Side-chain recognition between a minibinder and a DUF3757 protein

The target was a DUF3757 domain-containing protein from Paraburkholderia, or possibly one domain of it. Its binding site combined strands bearing exposed hydrophobic side chains with loops containing prolines and charged residues.

Target sequence: MKKSLFVLTLALGASYHVSAATFEGCPMRGEIKMAGSVYTATASDNEGIWLGIVKGPDEGSIKEFSSATFYPAQLDNAGTGQPALVKCSYELSRGGYVNLQYIPRSPLPALDLRDLNQWRRKNGPYNPDYYECTDPAAWRCRFLVVRPS

Starting sequence of the 88-residue minibinder: MKKVKNIKLSDEAFKKMKNYTIMAFKLYYKKEKKMGKPKLSLKEKVKISKETSAEMKKEIENDPELTQDEKDEMILFIKKTLQEKAFA

The two are predicted to dock like this:
């Protein structure tokens, strides 16, 4: 009888992919690796990276999280257009800043701020509205990652 | 704007996208430094972004280890990333 339930479950599962939703957040200081001018962290689901590059190798270690910026996707129904973009900004020990950009592995997930209250809507000088999170703890500047499979 | 096919990248292709993105930023900074100014206008930043994107397109298009779909996705991603840098 249990094997008959597996067959029914497989038949139902064949209808469509099941979207998996996980949280991602700005990497904590200790999660960021520095090599020359390149700052990296592994995304918490291991299916992406955080990447920032500065002008030169002498800008120093991560001192402090500053803020995160979320630009919503501008895609049509065919997936044509601009995908969502997330950047996390950190002050460096020598006074500069680095922005780490979230780079999900394709297939690109949907990124969403649904039901998250840490974000404030802003009007950009060059772009339509975007969202900013200024929570002092980087991990609280988080968003939903919804993958198609 | 070119279509996004949302293809599955292999581990190798994803590592290449990371490396091309690093190369793109370093090239952008090299062009910025070559301008010889402490501060560039938005127009100048956009110009460097477009030049860098065009050069990266040539590099990626010549990569024999990428499919055309992978090339198209990386070129678009890098173009968008450099645009955001210029406007930031």
């Amino acid at each position: 009888m249990k094997k008959s339930l597996f067959v029914l479950t497989l038949a139902l599962g064949a209808s469509y992919h099941v979207s998996a939703a996980t949280f991602e957040g700005c990497p904590m200081r200790g999660e960021i690796k520095m090599a020359g001018s390149v700052y990296t962290a592994t995304a918490s689901d291991n299916e992406g990276i955080w990447l920032g590059i500065v002008k030169g190798p002498d800008e120093g270690s991560i001192k402090e999280f500053s803020s995160a910026t979320f630009y919503p996707a501008q895609l049509d129904n065919a997936g044509t257009g601009q995908p969502a973009l997330v950047k996390c900004s950190y002050e460096l020990s020598r006074g500069g800043y680095v922005n780490l950009q979230y780079i999900p592995r394709s297939p690109l997930p949907a990124l969403d701020l649904r039901d998250l209250n840490q974000w404030r809507r802003k009007n950009g000088p060059y772009n339509p509205d975007y969202y900013e999170c200024t929570d002092p703890a980087a991990w609280r500047c988080r968003f939903l990652v919804v993958r198609p499979s | 704007m070119k279509k996004v096919k949302n293809i599955k990248l292999s581990d190798e292709a994803f590592k290449k996208m990371k490396n091309y993105t690093i190369m793109a930023f370093k090239l952008y900074y090299k062009k910025e430094k070559k301008m010889g100014k402490p501060k560039l206008s938005l127009k100048e930043k956009v110009k460097i972004s477009k030049e860098t994107s065009a050069e990266m397109k040539k590099e990626i298009e010549n990569d024999p280890e990428l499919t055309q779909d992978e090339k198209d996705e990386m070129i678009l991603f890098i173009k968008k990333t450099l645009q955001e840098k210029a406007f930031a």

In the starting model, the binder's first helix lay across target strand residues V38, I49, L51, I53 and I103. Its N-terminal loop followed the target loop from R105 to L108, and its third helix reached target Q82, L85 and Q101. All structures and outcomes here came from computational prediction, and none from an assay.

1. Y29L, in the binder's first helix, was predicted to be harmful relative to the starting design. The tyrosine had rested against target I53, V54 and K55 and hydrogen-bonded to the backbone of I53. Leucine has neither the ring nor the hydroxyl, which may explain the loss, although the variant could not be placed reliably on the target.

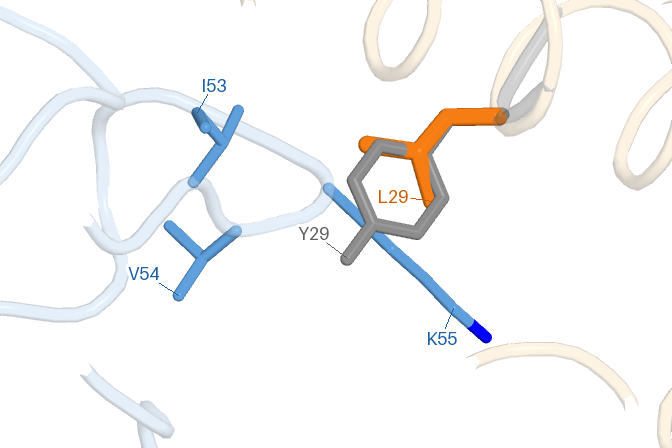
Y29L laid onto the earlier pose beside target I53, V54 and K55, with the old side chain gray, the new one orange and target residues blue. Only one of the repeated predictions is pictured each time, with dashes for its possible hydrogen bonds; the discussion ignores those that don't recur across predictions.

2. E73Q, in the third helix, gave a better predicted binder than the start. The glutamate had hydrogen-bonded to target S106, whereas the glutamine lay against target P107, and binder I7 gained a backbone hydrogen bond to target S106. A neutral amide may sit more comfortably against this loop than a charge does. The edit was carried forward.

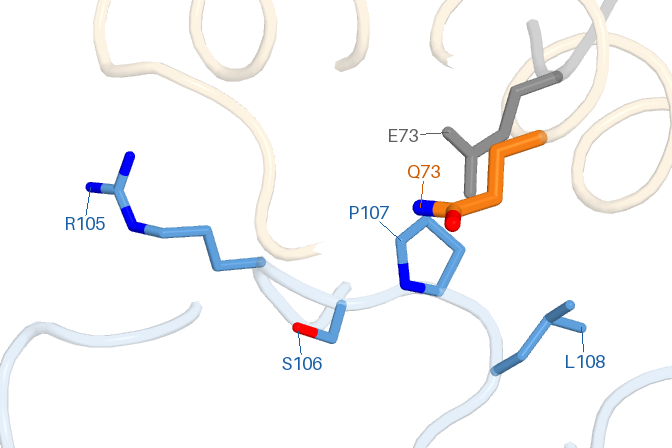
E73Q beside target R105, S106, P107 and L108.

3. L9V/F14W was predicted to be very harmful to the best design so far. Binder L9 had paired its backbone with that of target R105, while binder F14 nestled among target G48, I49, I103, P104 and R105. No dependable pose emerged. Tryptophan may have been too bulky, or valine may have disturbed the loop pairing, but their effects could not be separated.

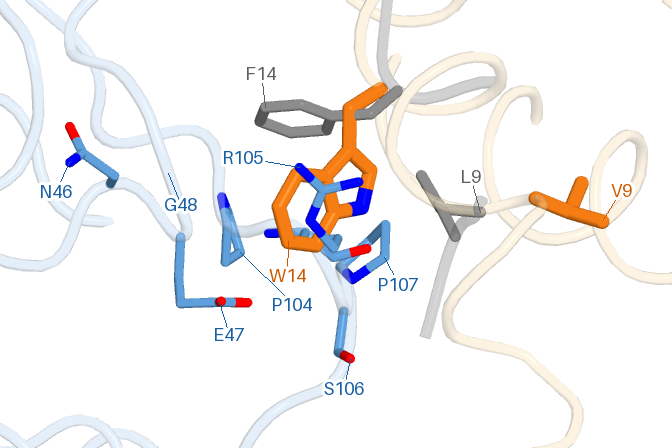
L9V/F14W laid onto the earlier pose, near target E47, G48, P104 and R105.

4. I22M, in the first helix, made a much poorer predicted binder. Methionine touched the same target residues as isoleucine, V38, L51 and I53, although elsewhere binder I7 lost its hydrogen bond to target S106. The local contacts did not explain so large a drop; perhaps a rigid, branched side chain fitted these strands better than a flexible one.

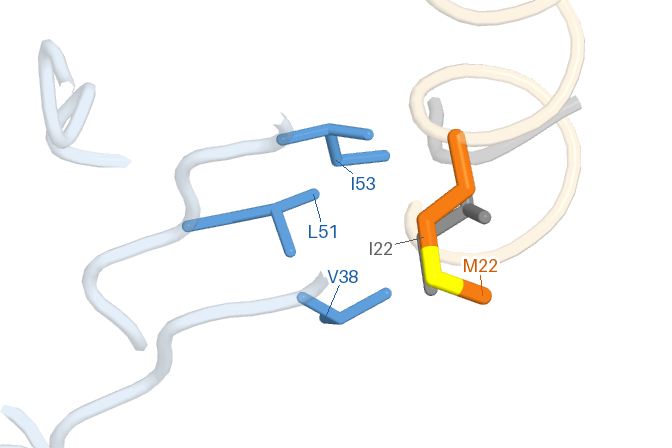
I22M against target V38, L51 and I53.

5. The Y29L/P38K design was a far poorer predicted binder than the best design so far, and its placement was uncertain. Binder P38, in a loop, had made no lasting contact with the target. Losing the tyrosine's bond to target I53 probably contributed, as suspected in design 1, though removing the proline could also have loosened the binder.

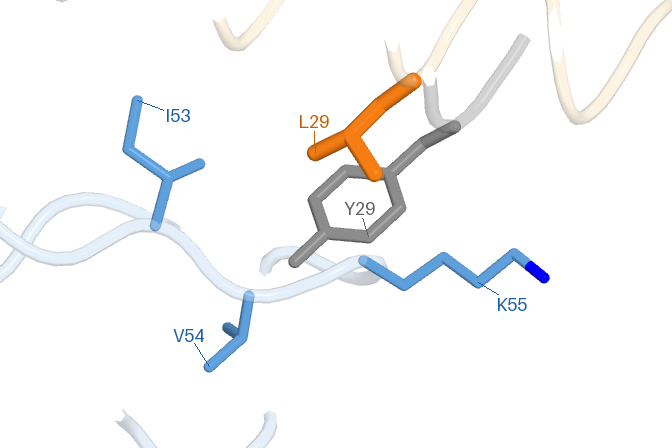
Y29L with target I53, V54 and K55.

6. K8S, in the N-terminal loop, was predicted to be strongly harmful. The lysine had formed a salt bridge with target E47 and lain along target R105, despite their like charges. Serine only grazed target R105, S106 and P148. The salt bridge and the long side chain's packing apparently outweighed any repulsion.

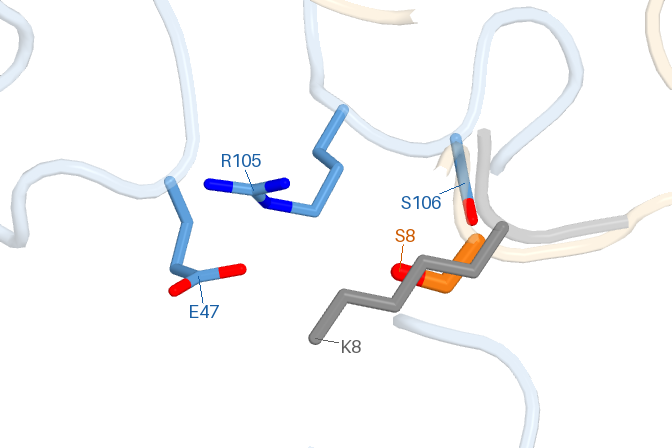
K8S near target E47, R105 and S106.

7. Together, F14Y/Q73H yielded a poorer predicted binder. The tyrosine kept most of the phenylalanine's packing and added hydrogen bonds to the backbones of target I49 and I103. The histidine, however, lost the glutamine's contact with target P107 and found no stable replacement. Either edit could have been responsible, and the added hydrogen bonds did not secure an overall gain.

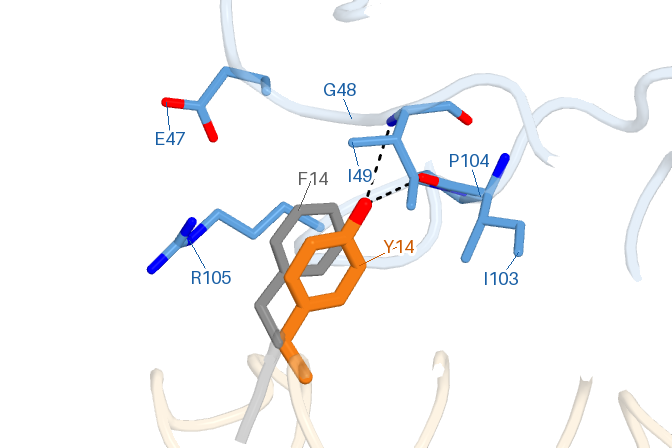
F14Y among target G48, I49, I103, P104 and R105.

8. Y29D/Q83Y was predicted to be very harmful, and the model offered no trustworthy pose. Binder Q83, in the third helix, had only brushed target Q82. The short, charged aspartate seemed the likelier cause, since it could hardly reproduce the tyrosine's packing and backbone bond at target I53, but it was not tested alone.

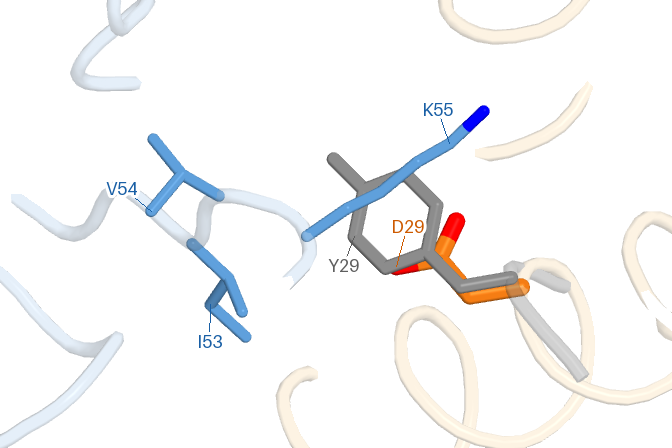
Y29D laid onto the earlier pose beside target I53, V54 and K55.

9. With K3N, near the N terminus, the design became a poorer predicted binder. The lysine had lightly touched target A78 and T80, and asparagine made no consistent contact. Elsewhere, binder I7 lost its bond to target S106, and binder M17 and T21 lost contact with target I103, suggesting an indirect effect on how the binder sat.

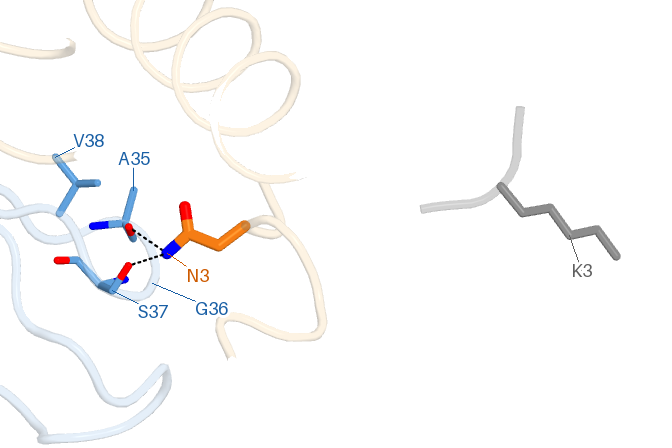
K3N, with the old binder laid onto the new pose, near target A35, G36, S37 and V38.

10. Y29G produced a much poorer predicted binder, with no reliable placement. Glycine removed the entire side chain that had met target I53, V54 and K55. Its backbone flexibility may also have destabilized the first helix.

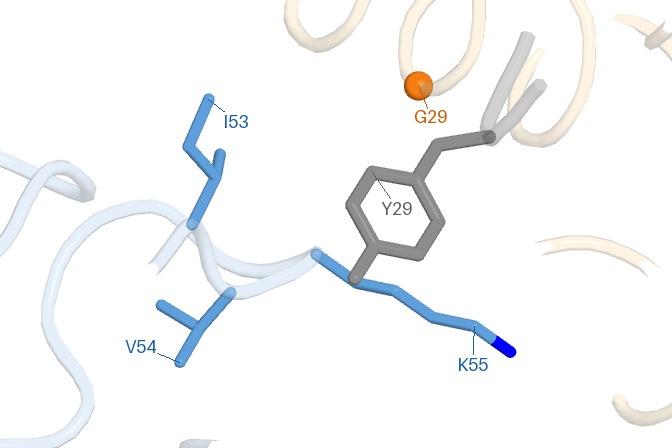
Y29G beside target I53, V54 and K55.

11. The pair K2N/M17F was predicted to be severely harmful. Binder K2 had scarcely reached target T80, whereas binder M17, in the first helix, had fitted against target I103 and P107. A rigid ring may have crowded that space, but with paired edits and an uncertain pose the cause remained open.

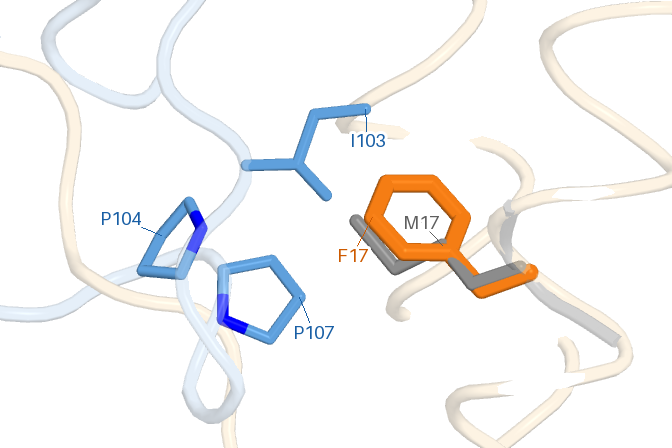
M17F laid onto the earlier pose near target I103, P104 and P107.

12. On its own, F14V was predicted to be harmful. The binder adopted a different pose, in which valine touched target V38 instead of the phenylalanine's partners, target G48, I49 and I103 through R105. Valine was perhaps too small to hold the first helix in that hollow.

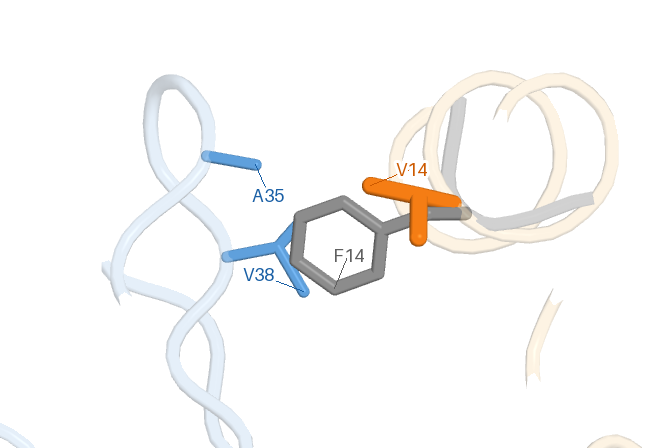
F14V, with the old binder laid onto the new pose, near target A35 and V38.

13. K8R/E84L resulted in a better predicted binder. Arginine preserved the lysine's salt bridge to target E47 and its packing along target R105. Leucine, in the third helix, met target Y71 and L85 as the glutamate had, and binder F77 exchanged target P83 for L85. A nonpolar side chain plausibly suited that hydrophobic patch, though neither edit was isolated. Both joined E73Q in the best design so far.

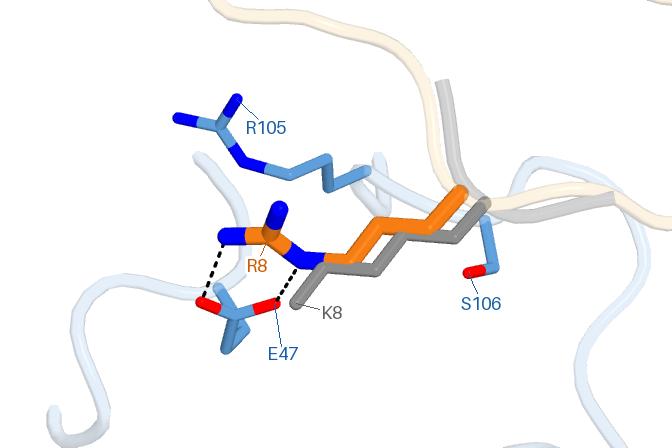
K8R beside target E47, R105 and S106.

14. S10N, just before the first helix, was predicted to be harmless but offered no advantage. Serine and asparagine alike only skimmed target R105, consistent with a peripheral position. Binder Q73 picked up a contact with target L108, but the edit was not retained.

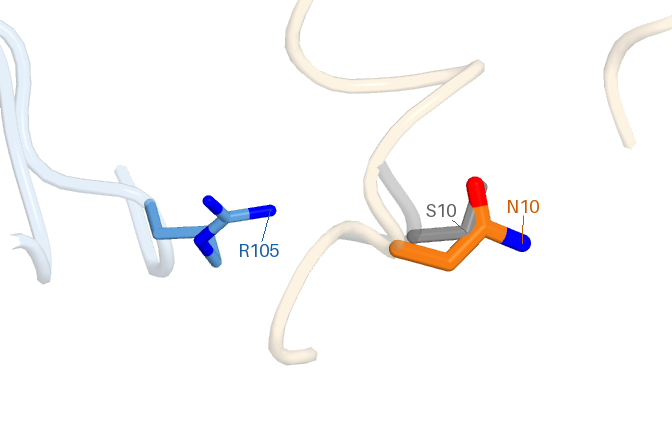
S10N near target R105.

15. R8H left the design a poorer predicted binder. The pose changed, and histidine held no steady contact where arginine had paired with target E47. Histidine is shorter and mostly uncharged at neutral pH, so this result, like K8S, suggested a need for both reach and positive charge.

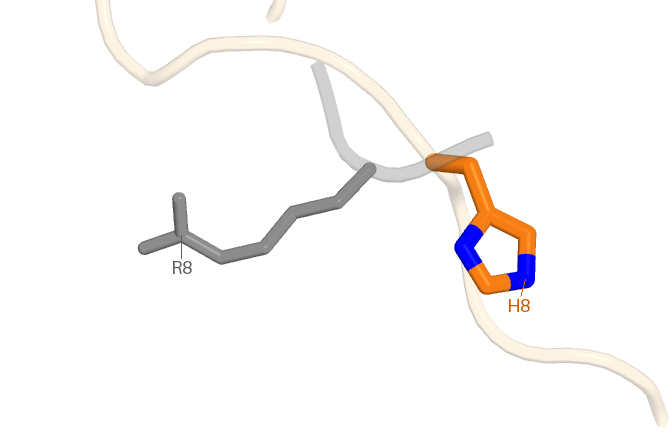
R8H, with the old binder laid onto the new pose and no target residue close enough to draw.

16. Y29F was predicted to be highly harmful. The ring still lay against target I53, V54 and K55, but the hydrogen bond to the I53 backbone was gone. Farther away, binder L9 lost its backbone pairing with target R105. Because only a hydroxyl had been removed, its bond appeared to help position the binder as a whole.

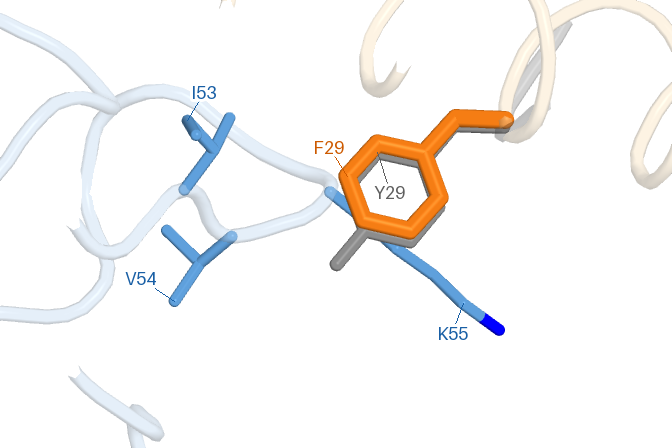
Y29F against target I53, V54 and K55.

17. F14I/L84H was neither a better nor a poorer predicted binder. Of the phenylalanine's partners, isoleucine kept only target R105, while histidine maintained the leucine's contacts with target Y71 and L85. Binder F77 regained target P83. The contacts did not clearly explain why the lost packing was tolerated, and the edits may have offset each other. Neither was kept.

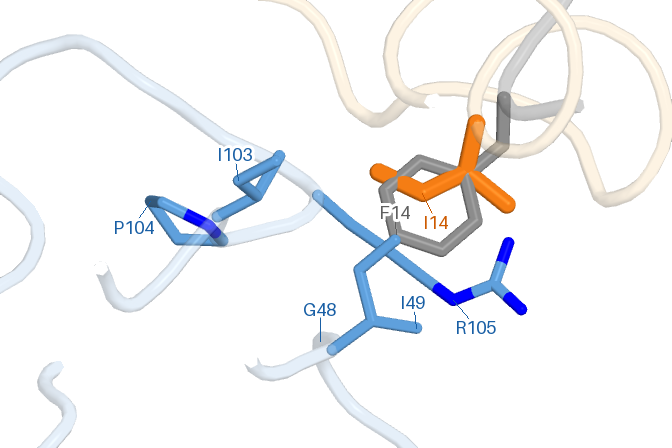
F14I with target G48, I49, I103, P104 and R105.

18. K80R, in the third helix, was predicted to be helpful. Arginine retained the lysine's packing against target Q82, P83 and L85, and added hydrogen bonds to target Q82 and the backbones of target P72 and P83. Its broad guanidinium group probably bridged acceptors that the lysine's amine could not span. The edit was kept.

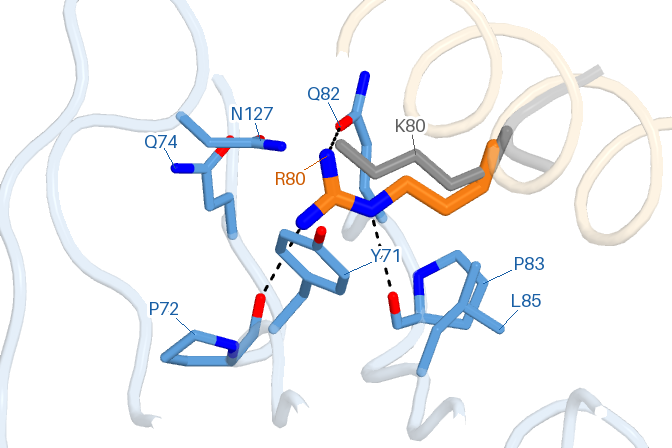
K80R among target Y71, P72, Q82, P83 and L85.

The best design overall carried K8R/E73Q/K80R/E84L. It was a far better predicted binder than the start, and its interface was modelled with confidence.

Final sequence: MKKVKNIRLSDEAFKKMKNYTIMAFKLYYKKEKKMGKPKLSLKEKVKISKETSAEMKKEIENDPELTQDEKDQMILFIKRTLQLKAFA

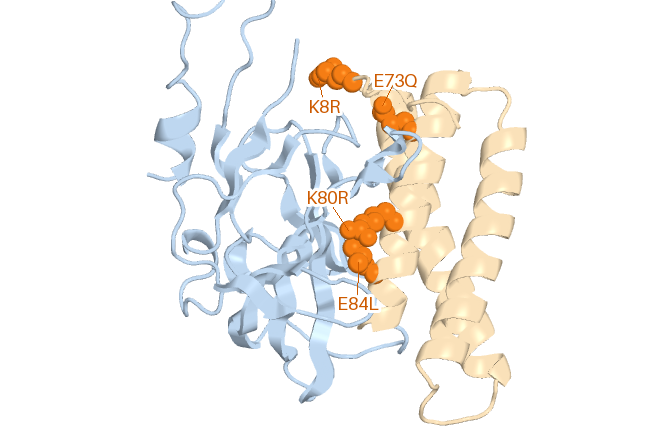
The final complex, with the target pale blue, the binder pale orange and side chains that differ from the start as orange spheres.

Against this target, the predictions favored a hydrophobic helix face flanked by well-placed polar contacts. On the binder's first helix, that meant branched I22 against target V38, L51 and I53, with binder M17 and T21 covering target I103. Binder position 29 called for tyrosine, supplying both a ring and a hydroxyl for the target I53 backbone. Phenylalanine suited binder position 14, although isoleucine was tolerated alongside L84H.

In the binder's N-terminal loop, the predictions favored a long, positive side chain at position 8 to reach target E47, next to the backbone pairing of binder L9 with target R105. On the third helix, they favored neutral glutamine at 73 beside target P107 and arginine at 80 to bond with the target backbone. Leucine at 84 fitted against target Y71 and L85, although its benefit was seen only together with K8R.

The predictions argued against replacing binder Y29, even with phenylalanine, and against methionine at 22, valine at 14, and serine or histidine at 8. They also counselled care at the margins, since even asparagine in place of the lightly engaged binder K3 weakened predicted binding.